Designing a minibinder for a Symbiodinium SIS domain

The binder covers a mostly helical surface on an SIS domain-containing protein from unclassified Symbiodinium, where nonpolar side chains lie among charged ones and beside several loops.

Target sequence, possibly a single domain of the protein: MPNVSMFAEVEDAVRKVIELIKDNGGGSVFLGGSCNPTTWRRDIAIPLLEANSVKFYNPQVDDWTPDLVEKEAAAKAEAAVLLFVIDSQTRSIASMIEAAELIACGRRIVLVIQRMTEAADSSTDLKDCNRGRAYLEDQVARAEQAEREVKKQKVA

Starting binder, 69 residues: MTVIVTIRNRAEAIAAILSFFFPDDEELRELAREFRSSSDLDAILRKVKRLARRLLRNRNGGRDDDFHQ

Predicted starting complex, target first:
Amino acid sequence: MPNVSMFAEVEDAVRKVIELIKDNGGGSVFLGGSCNPTTWRRDIAIPLLEANSVKFYNPQVDDWTPDLVEKEAAAKAEAAVLLFVIDSQTRSIASMIEAAELIACGRRIVLVIQRMTEAADSSTDLKDCNRGRAYLEDQVARAEQAEREVKKQKVA
Amino acid sequence: MTVIVTIRNRAEAIAAILSFFFPDDEELRELAREFRSSSDLDAILRKVKRLARRLLRNRNGGRDDDFHQ
């Protein structure tokens, strides 16, 4: 199984995460991505994960406290699979940085990468946000290629 | 992958994304030069992460990504 997978839709990515957790014989999932105002954790991911008895860490909390920094870091370190959603409605700069680092670490990560909508005004900020998304797509392609090269070596 | 290569790749990935949003930041430009010198890579990674926190905290846009204060 490749360490990195990419999807256009949250539901498809969550079903992949469930598959990976089952293949791993258990473990937890980290639900990465922009928190407010996104609703994909509540509306899609958590219901599916709970229906399949998959443990997860939800960083989207109502009452943030300083001790949550360490809890989040521990949850990311302990996760068997990291789900990161780079959604179409938020800039997601911090989440893109986190995802890029996790790919570079070789962690098992499932990504949802959605372009922000093109605007008639051609906002510079929009272009920069979509350049970040394109960078992540390229990082995924490179990770998949590296894994194919390893597979070729093993076939011999 | 070796620990050294992994640290470099992590720092480079973070810096690449920052450069899309903050192309004129002087500290970021200095870090790009430090990558070339192959100095203490752990220190470079710490600097890149500190810089990311500063730049994102100083931008209102960073708050739409921020699930921590």

The binder's first helix lies against target Ile93, Met96, Ile97 and Ala100, reaching Glu101 at one end of this patch and the stretch from Asp128 to Tyr135 alongside it. Its third helix and tail loop add further contacts. All structures and effects on binding here are a model's presumably reasonable guesses, not measurements.

1. What happens with Leu18→Val in the binder's first helix? Prediction: The effect is strongly negative. Leu18 rests against target Ile97, and with valine the model finds no reliable placement for the binder. Valine is shorter and less suited to helices, so it may fail to reach Ile97.

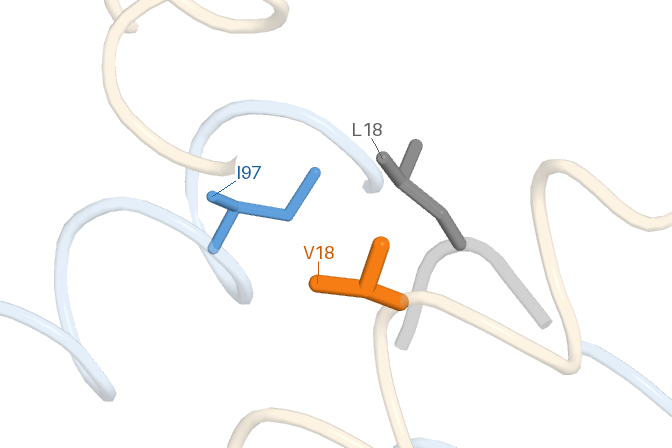
Leu18→Val beside target Ile97, with the old side chain in gray, the new one in orange and the target residue in blue. These views use one predicted model apiece and draw its polar contacts as dashes; a bond that most other predictions lack is treated as absent in the text.

2. Does reversing a charge in the same helix, Glu12→Lys, matter? Prediction: The score is essentially unchanged, and the starting design stays. Either side chain only grazes target Tyr135, which suggests that this charge lies too far out to influence the interface.

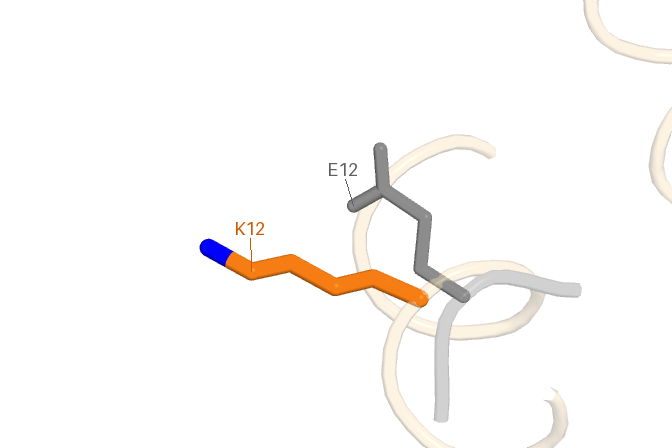
Glu12→Lys, with no target residue near enough to draw.

3. How does the binder fare with Ala13→Tyr in the first helix and Asp64→Asn in the tail? Prediction: The pair is expected to hurt badly. Ala13 sits against target Ala100, while Asp64 just brushes target Arg91. The variant has no dependable docking position. A bulky ring may not fit where a methyl group did, though the tail change could contribute.

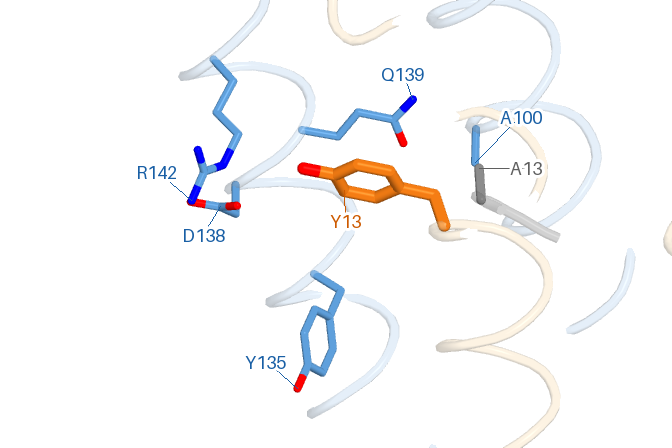
Ala13→Tyr among target Ala100, Tyr135 and Gln139.

4. What if Leu18→Val is combined with Phe21→Thr, one helical turn along? Prediction: This variant is far inferior by the score. Phe21 nestles among target Ile93, Met96, Asp128 and Cys129, and with both changes the binder's position becomes uncertain. Valine alone already does this, so the cost of threonine cannot be separated out.

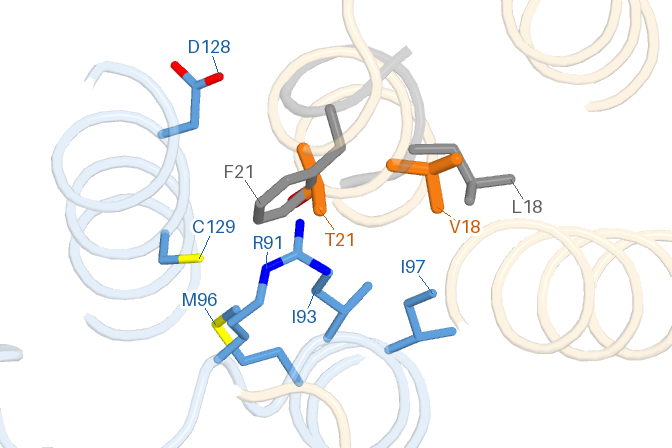
Phe21→Thr and Leu18→Val near target Ile93, Met96, Ile97 and Cys129.

5. What does Phe20→Arg do in the first helix? Prediction: It has a large negative effect. The ring lies against target Arg131, Gly132 and Tyr135, and no convincing complex forms with arginine. Bringing a positive charge toward Arg131 while giving up nonpolar surface is a plausible cause.

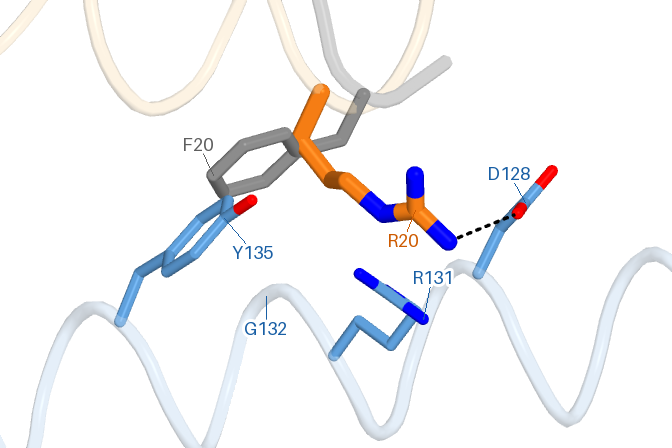
Phe20→Arg with target Asp128, Arg131, Gly132 and Tyr135.

6. What about Arg10→Ile, earlier in that helix? Prediction: It is expected to hurt greatly. Arg10 forms a salt bridge with target Glu101 and leans on Ala104 and Cys105. Isoleucine has neither the charge nor the reach, which may be why the binder can no longer be placed reliably.

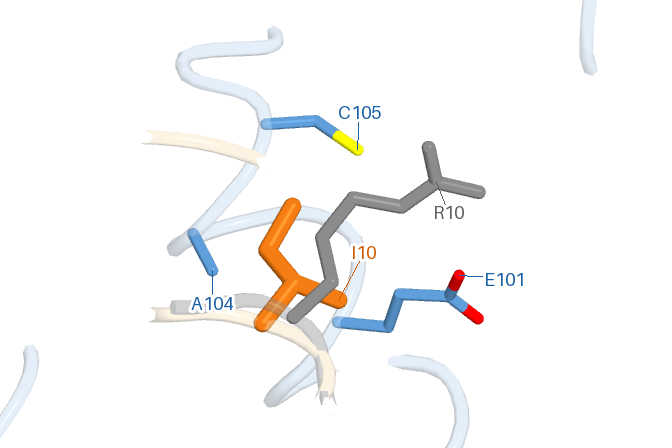
Arg10→Ile, overlaid on the earlier pose, with target Glu101, Ala104 and Cys105.

7. How do Phe21→Pro and the tail change Phe67→Val play out? Prediction: The effect is sharply negative, with no settled binding position. Phe67 has no consistent target contact at this stage, so suspicion falls on proline, which removes a well-packed ring and tends to break helices. Neither change is tested alone.

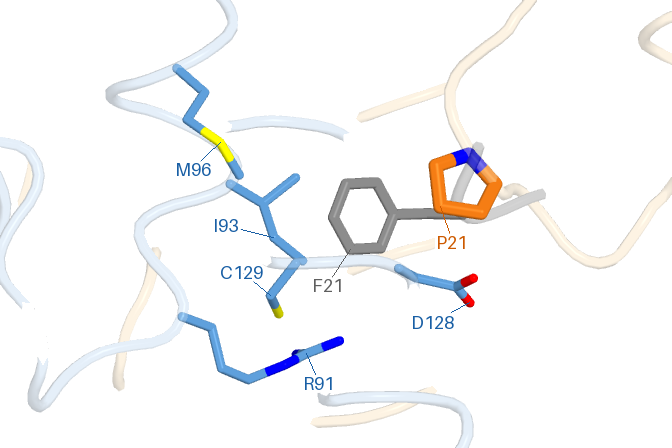
Phe21→Pro, overlaid on the earlier pose, with target Ile93, Met96, Asp128 and Cys129.

8. What follows from Phe20→Tyr together with Leu56→Tyr in the third helix? Prediction: The result is much inferior by the score. Leu56 touches target Ile93 and Ala94, while Phe20 lies by target Gly132. Extra bulk or a hydroxyl could be awkward at either site, but the modelled complex is too uncertain to say which.

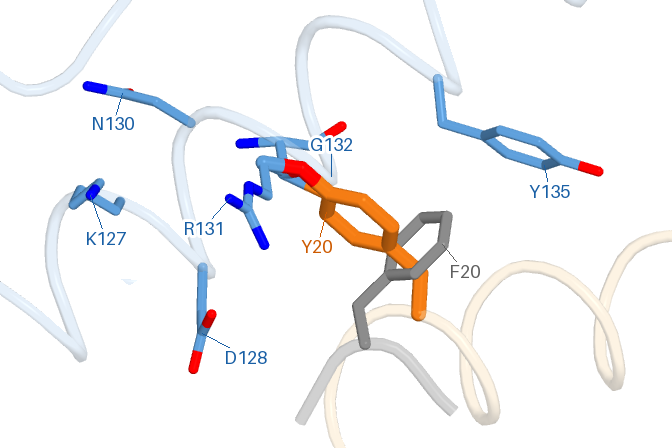
Phe20→Tyr near target Asp128, Arg131, Gly132 and Tyr135.

9. And Phe20→Ile on its own? Prediction: The effect is positive, and this becomes the best design so far. Isoleucine keeps the contact with target Arg131 and trades Gly132 and Tyr135 for Asp128, while binder Ile17 loses touch with target Met96. A compact nonpolar side chain may fit against the carbon portions of Asp128 and Arg131 better than a ring or a long cation does.

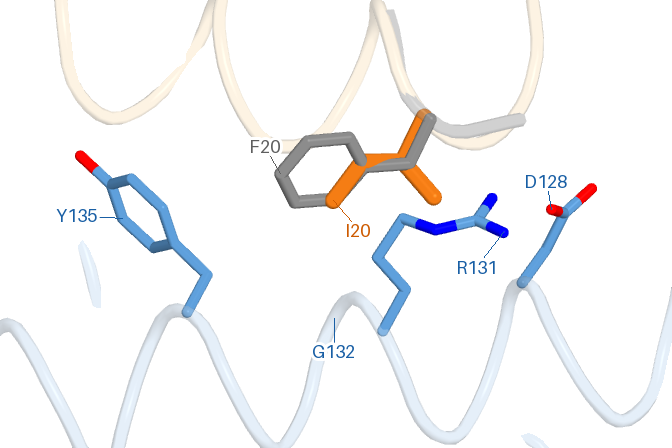
Phe20→Ile with target Asp128, Arg131, Gly132 and Tyr135.

10. With Ile20 carried forward, what does Phe21→Tyr do? Prediction: It is expected to hurt severely. Tyrosine still meets target Ile93, Met96, Asp128 and Cys129 and adds a hydrogen bond to the Asp128 backbone, but the binder shifts. The contacts alone do not explain the loss; making room for the hydroxyl may disturb the wider fit.

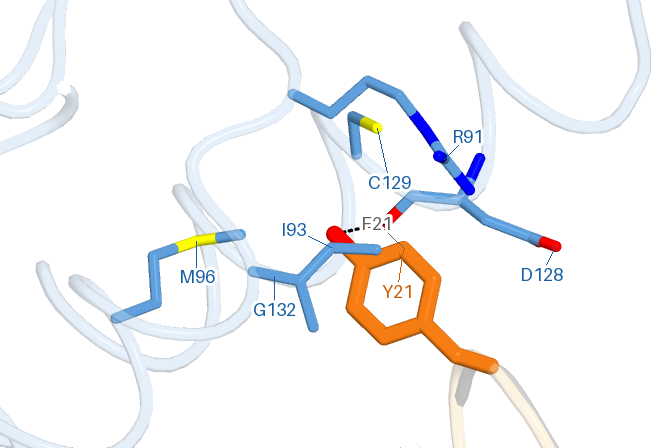
Phe21→Tyr among target Ile93, Met96, Asp128 and Cys129.

11. What comes of Val3→Ile in the first helix plus Asp64→Ala in the tail? Prediction: The effect is about neutral, and neither is kept. In the best design so far, Val3 touches target Gly106, and Asp64 meets target Ser92 and hydrogen bonds to the backbone of Ile93 and Ala94. These contacts vanish as the binder shifts and its His68 reaches target Cys35, so they appear replaceable.

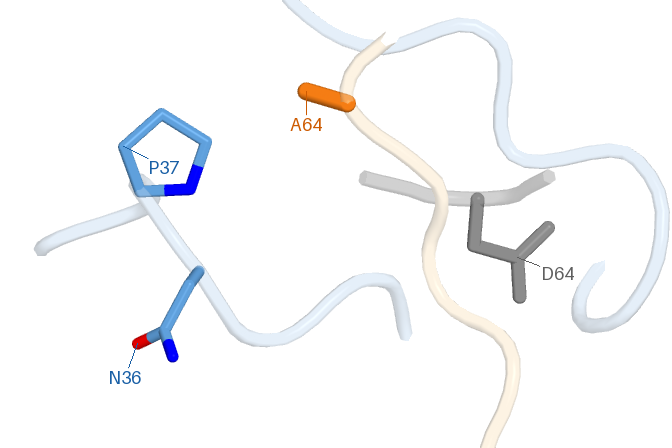
Asp64→Ala near target Asn36 and Pro37, with the old binder overlaid on the new pose.

12. How about Leu41→Pro in the third helix with Gly61→Glu in the tail? Prediction: The pair is expected to help, and both are carried forward. Glu61 forms a salt bridge with target Arg91 and lies against Ile93, where glycine made no lasting contact. Binder Asp64 also gains target Asn36, while binder Leu56 leaves Ile93. The charge pairing is an attractive explanation, but Pro41, although off the interface, could act through the fold.

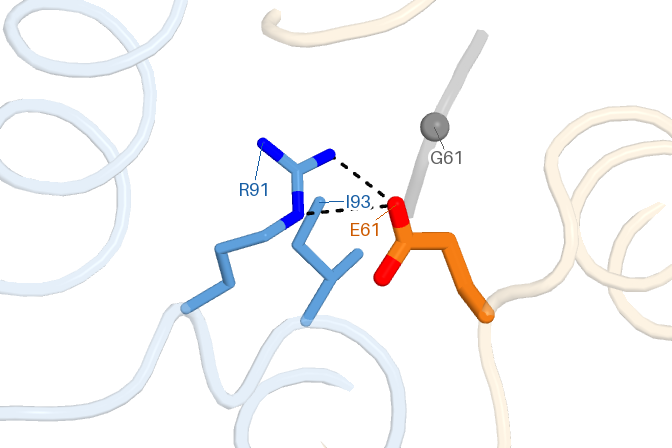
Gly61→Glu with target Arg91 and Ile93, the old binder overlaid on the new pose.

13. What is the effect of Ala13→Ile on this new background? Prediction: It is strongly negative. Isoleucine retains target Ala100 and reaches Gln139, but binder Thr6, Arg10 and Ile14 lose target Cys105, Ala104 and Glu101, respectively. The larger side chain probably props this end of the helix away, in keeping with the earlier tyrosine variant.

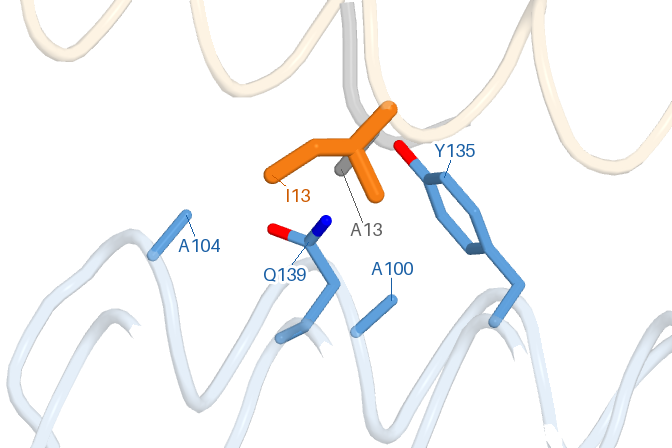
Ala13→Ile among target Ala100, Ala104, Tyr135 and Gln139.

14. Where do Phe21→Leu and the tail change Asp65→Phe lead? Prediction: The variant is inferior by the score. Leu21 touches target Met96 and Ile97, giving up Ile93, Asp128 and Cys129. Asp65 hydrogen bonds to target Ser34 and, backbone to backbone, Asn36, whereas Phe65 merely skims target Ala94. The binder moves and exchanges several other contacts, and either change could be responsible.

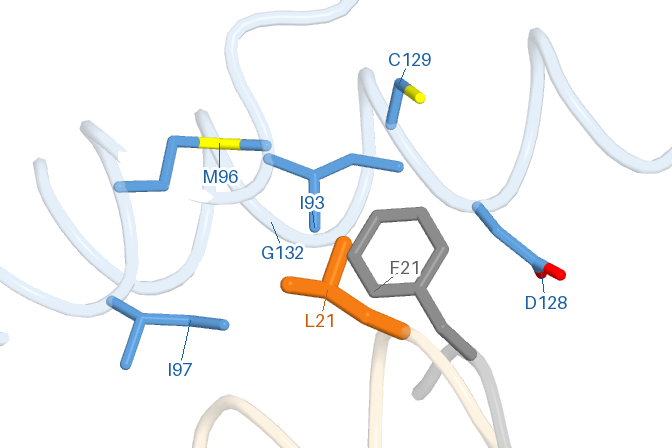
Phe21→Leu with target Ile93, Met96, Ile97, Asp128 and Cys129.

15. What if Leu18→Asn accompanies Glu61→Leu? Prediction: They are expected to hurt a great deal, and the binder has no clear position on the target. A polar side chain replaces the leucine that faced target Ile97, and the charge that paired with target Arg91 is gone. Both losses may matter.

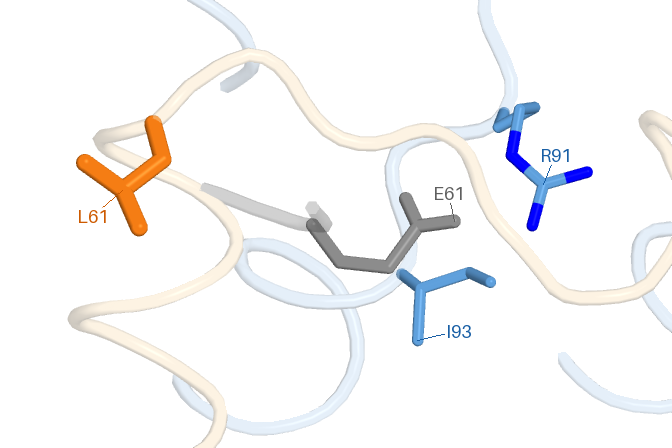
Glu61→Leu, overlaid on the earlier pose, with target Arg91 and Ile93.

16. Do Glu30→Ala in the second helix and Ser38→Ala in the following loop make a difference? Prediction: The score holds about level, and neither is adopted. These positions make no regular contact with the target before or after, which fits the lack of effect.

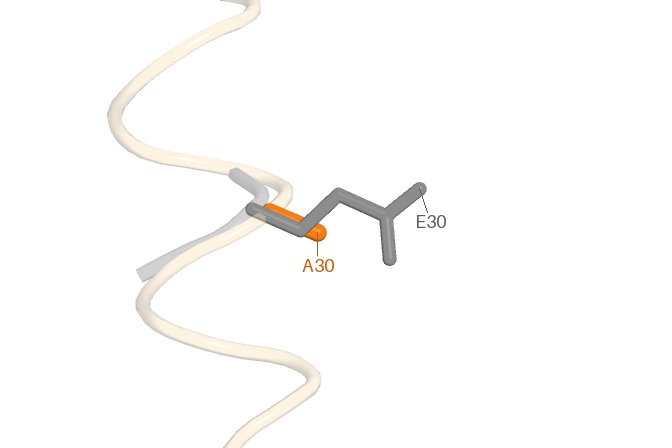
Glu30→Ala, with no target residue within drawing range.

17. How does Arg10→Tyr compare? Prediction: It is far inferior by the score, with no trustworthy placement. Tyrosine is large but cannot reproduce the salt bridge to target Glu101. Together with the isoleucine result, this suggests that the site needs positive charge on a long, flexible side chain.

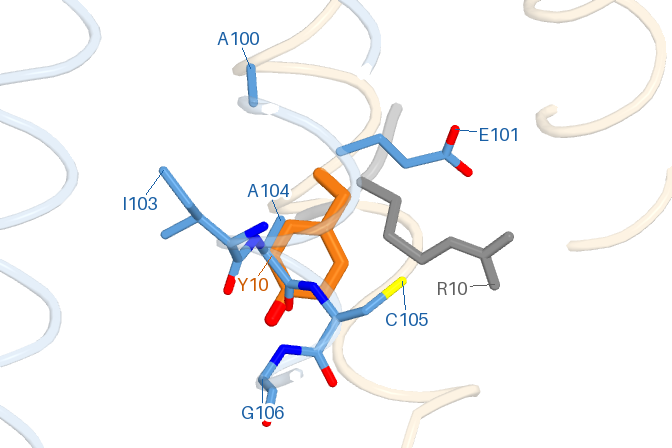
Arg10→Tyr, overlaid on the earlier pose, near target Glu101, Ala104 and Cys105.

18. What about Asn9→Arg in the first helix with Arg57→Glu in the third? Prediction: Little effect is expected, and the best design so far stands. Binder position 9 only brushes target Ala104 with either side chain, and position 57 stays off the interface, so neither new charge appears to find a partner on the target.

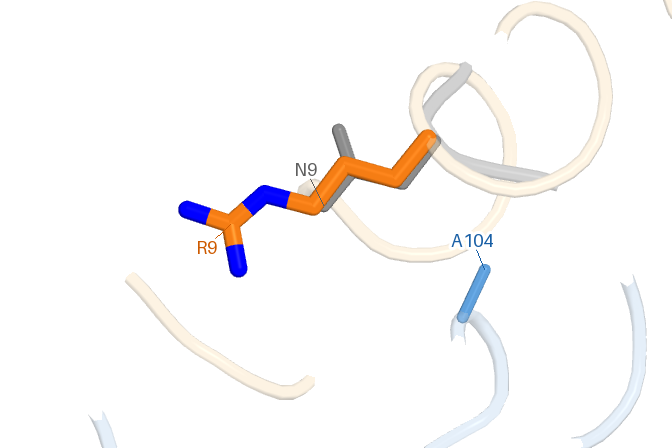
Asn9→Arg beside target Ala104.

19. What does Leu18→Lys do? Prediction: The effect is heavily negative. The model cannot settle on a complex once a charged side chain replaces the leucine against target Ile97. Along with the valine and asparagine variants, this points to a need for both leucine's shape and its nonpolar character.

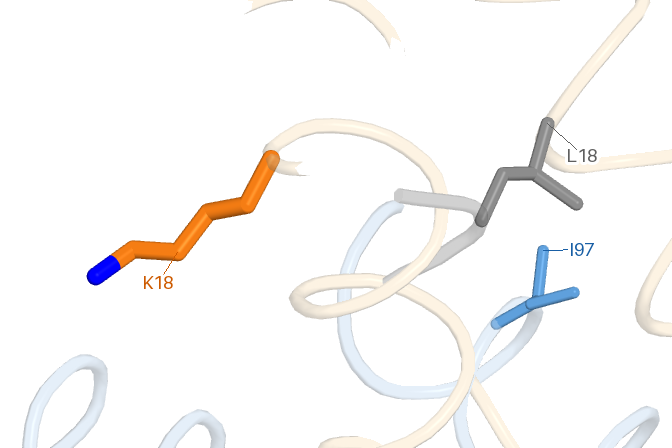
Leu18→Lys, overlaid on the earlier pose, beside target Ile97.

The best design overall carries Phe20→Ile, Leu41→Pro and Gly61→Glu. It is far superior to the start by the score, and its interface is predicted with confidence.

Final sequence: MTVIVTIRNRAEAIAAILSIFFPDDEELRELAREFRSSSDPDAILRKVKRLARRLLRNRNEGRDDDFHQ

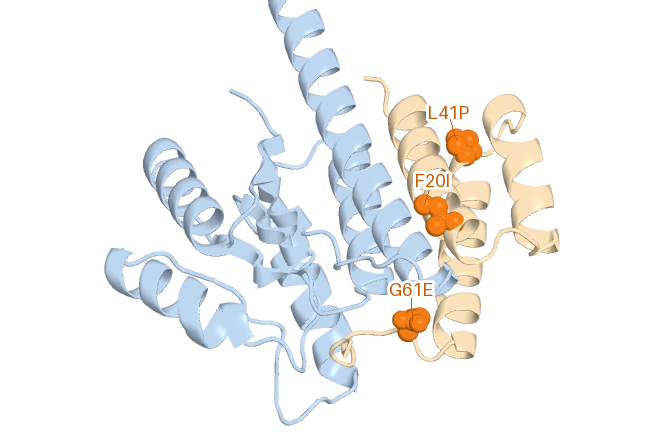
The final complex, with the target in pale blue, the binder in pale orange and side chains that differ from the start as orange spheres.

The predictions favor a binder whose first helix lays closely fitted nonpolar side chains over the target: a small Ala13 against target Ala100, Leu18 against target Ile97, and Phe21 among target Ile93, Met96, Asp128 and Cys129. Binder Ile14 and Ile17 also cover Ile97, though neither is varied. At binder position 20, isoleucine is preferred to the original ring.

Around this core, the predictions favor complementary charges, with binder Arg10 facing target Glu101 and, less certainly, binder Glu61 facing target Arg91. Binder Lys49, Arg59 and Arg63 add modelled salt bridges to target Glu101, Asp125 and Glu72, respectively, and the tail hydrogen bonds to the target loop from Ser34 to Asn36. The changes to avoid in the binder are added bulk at 13, a shorter, polar or charged residue at 18, arginine at 20, and replacement of Arg10 or Phe21, the latter even by tyrosine.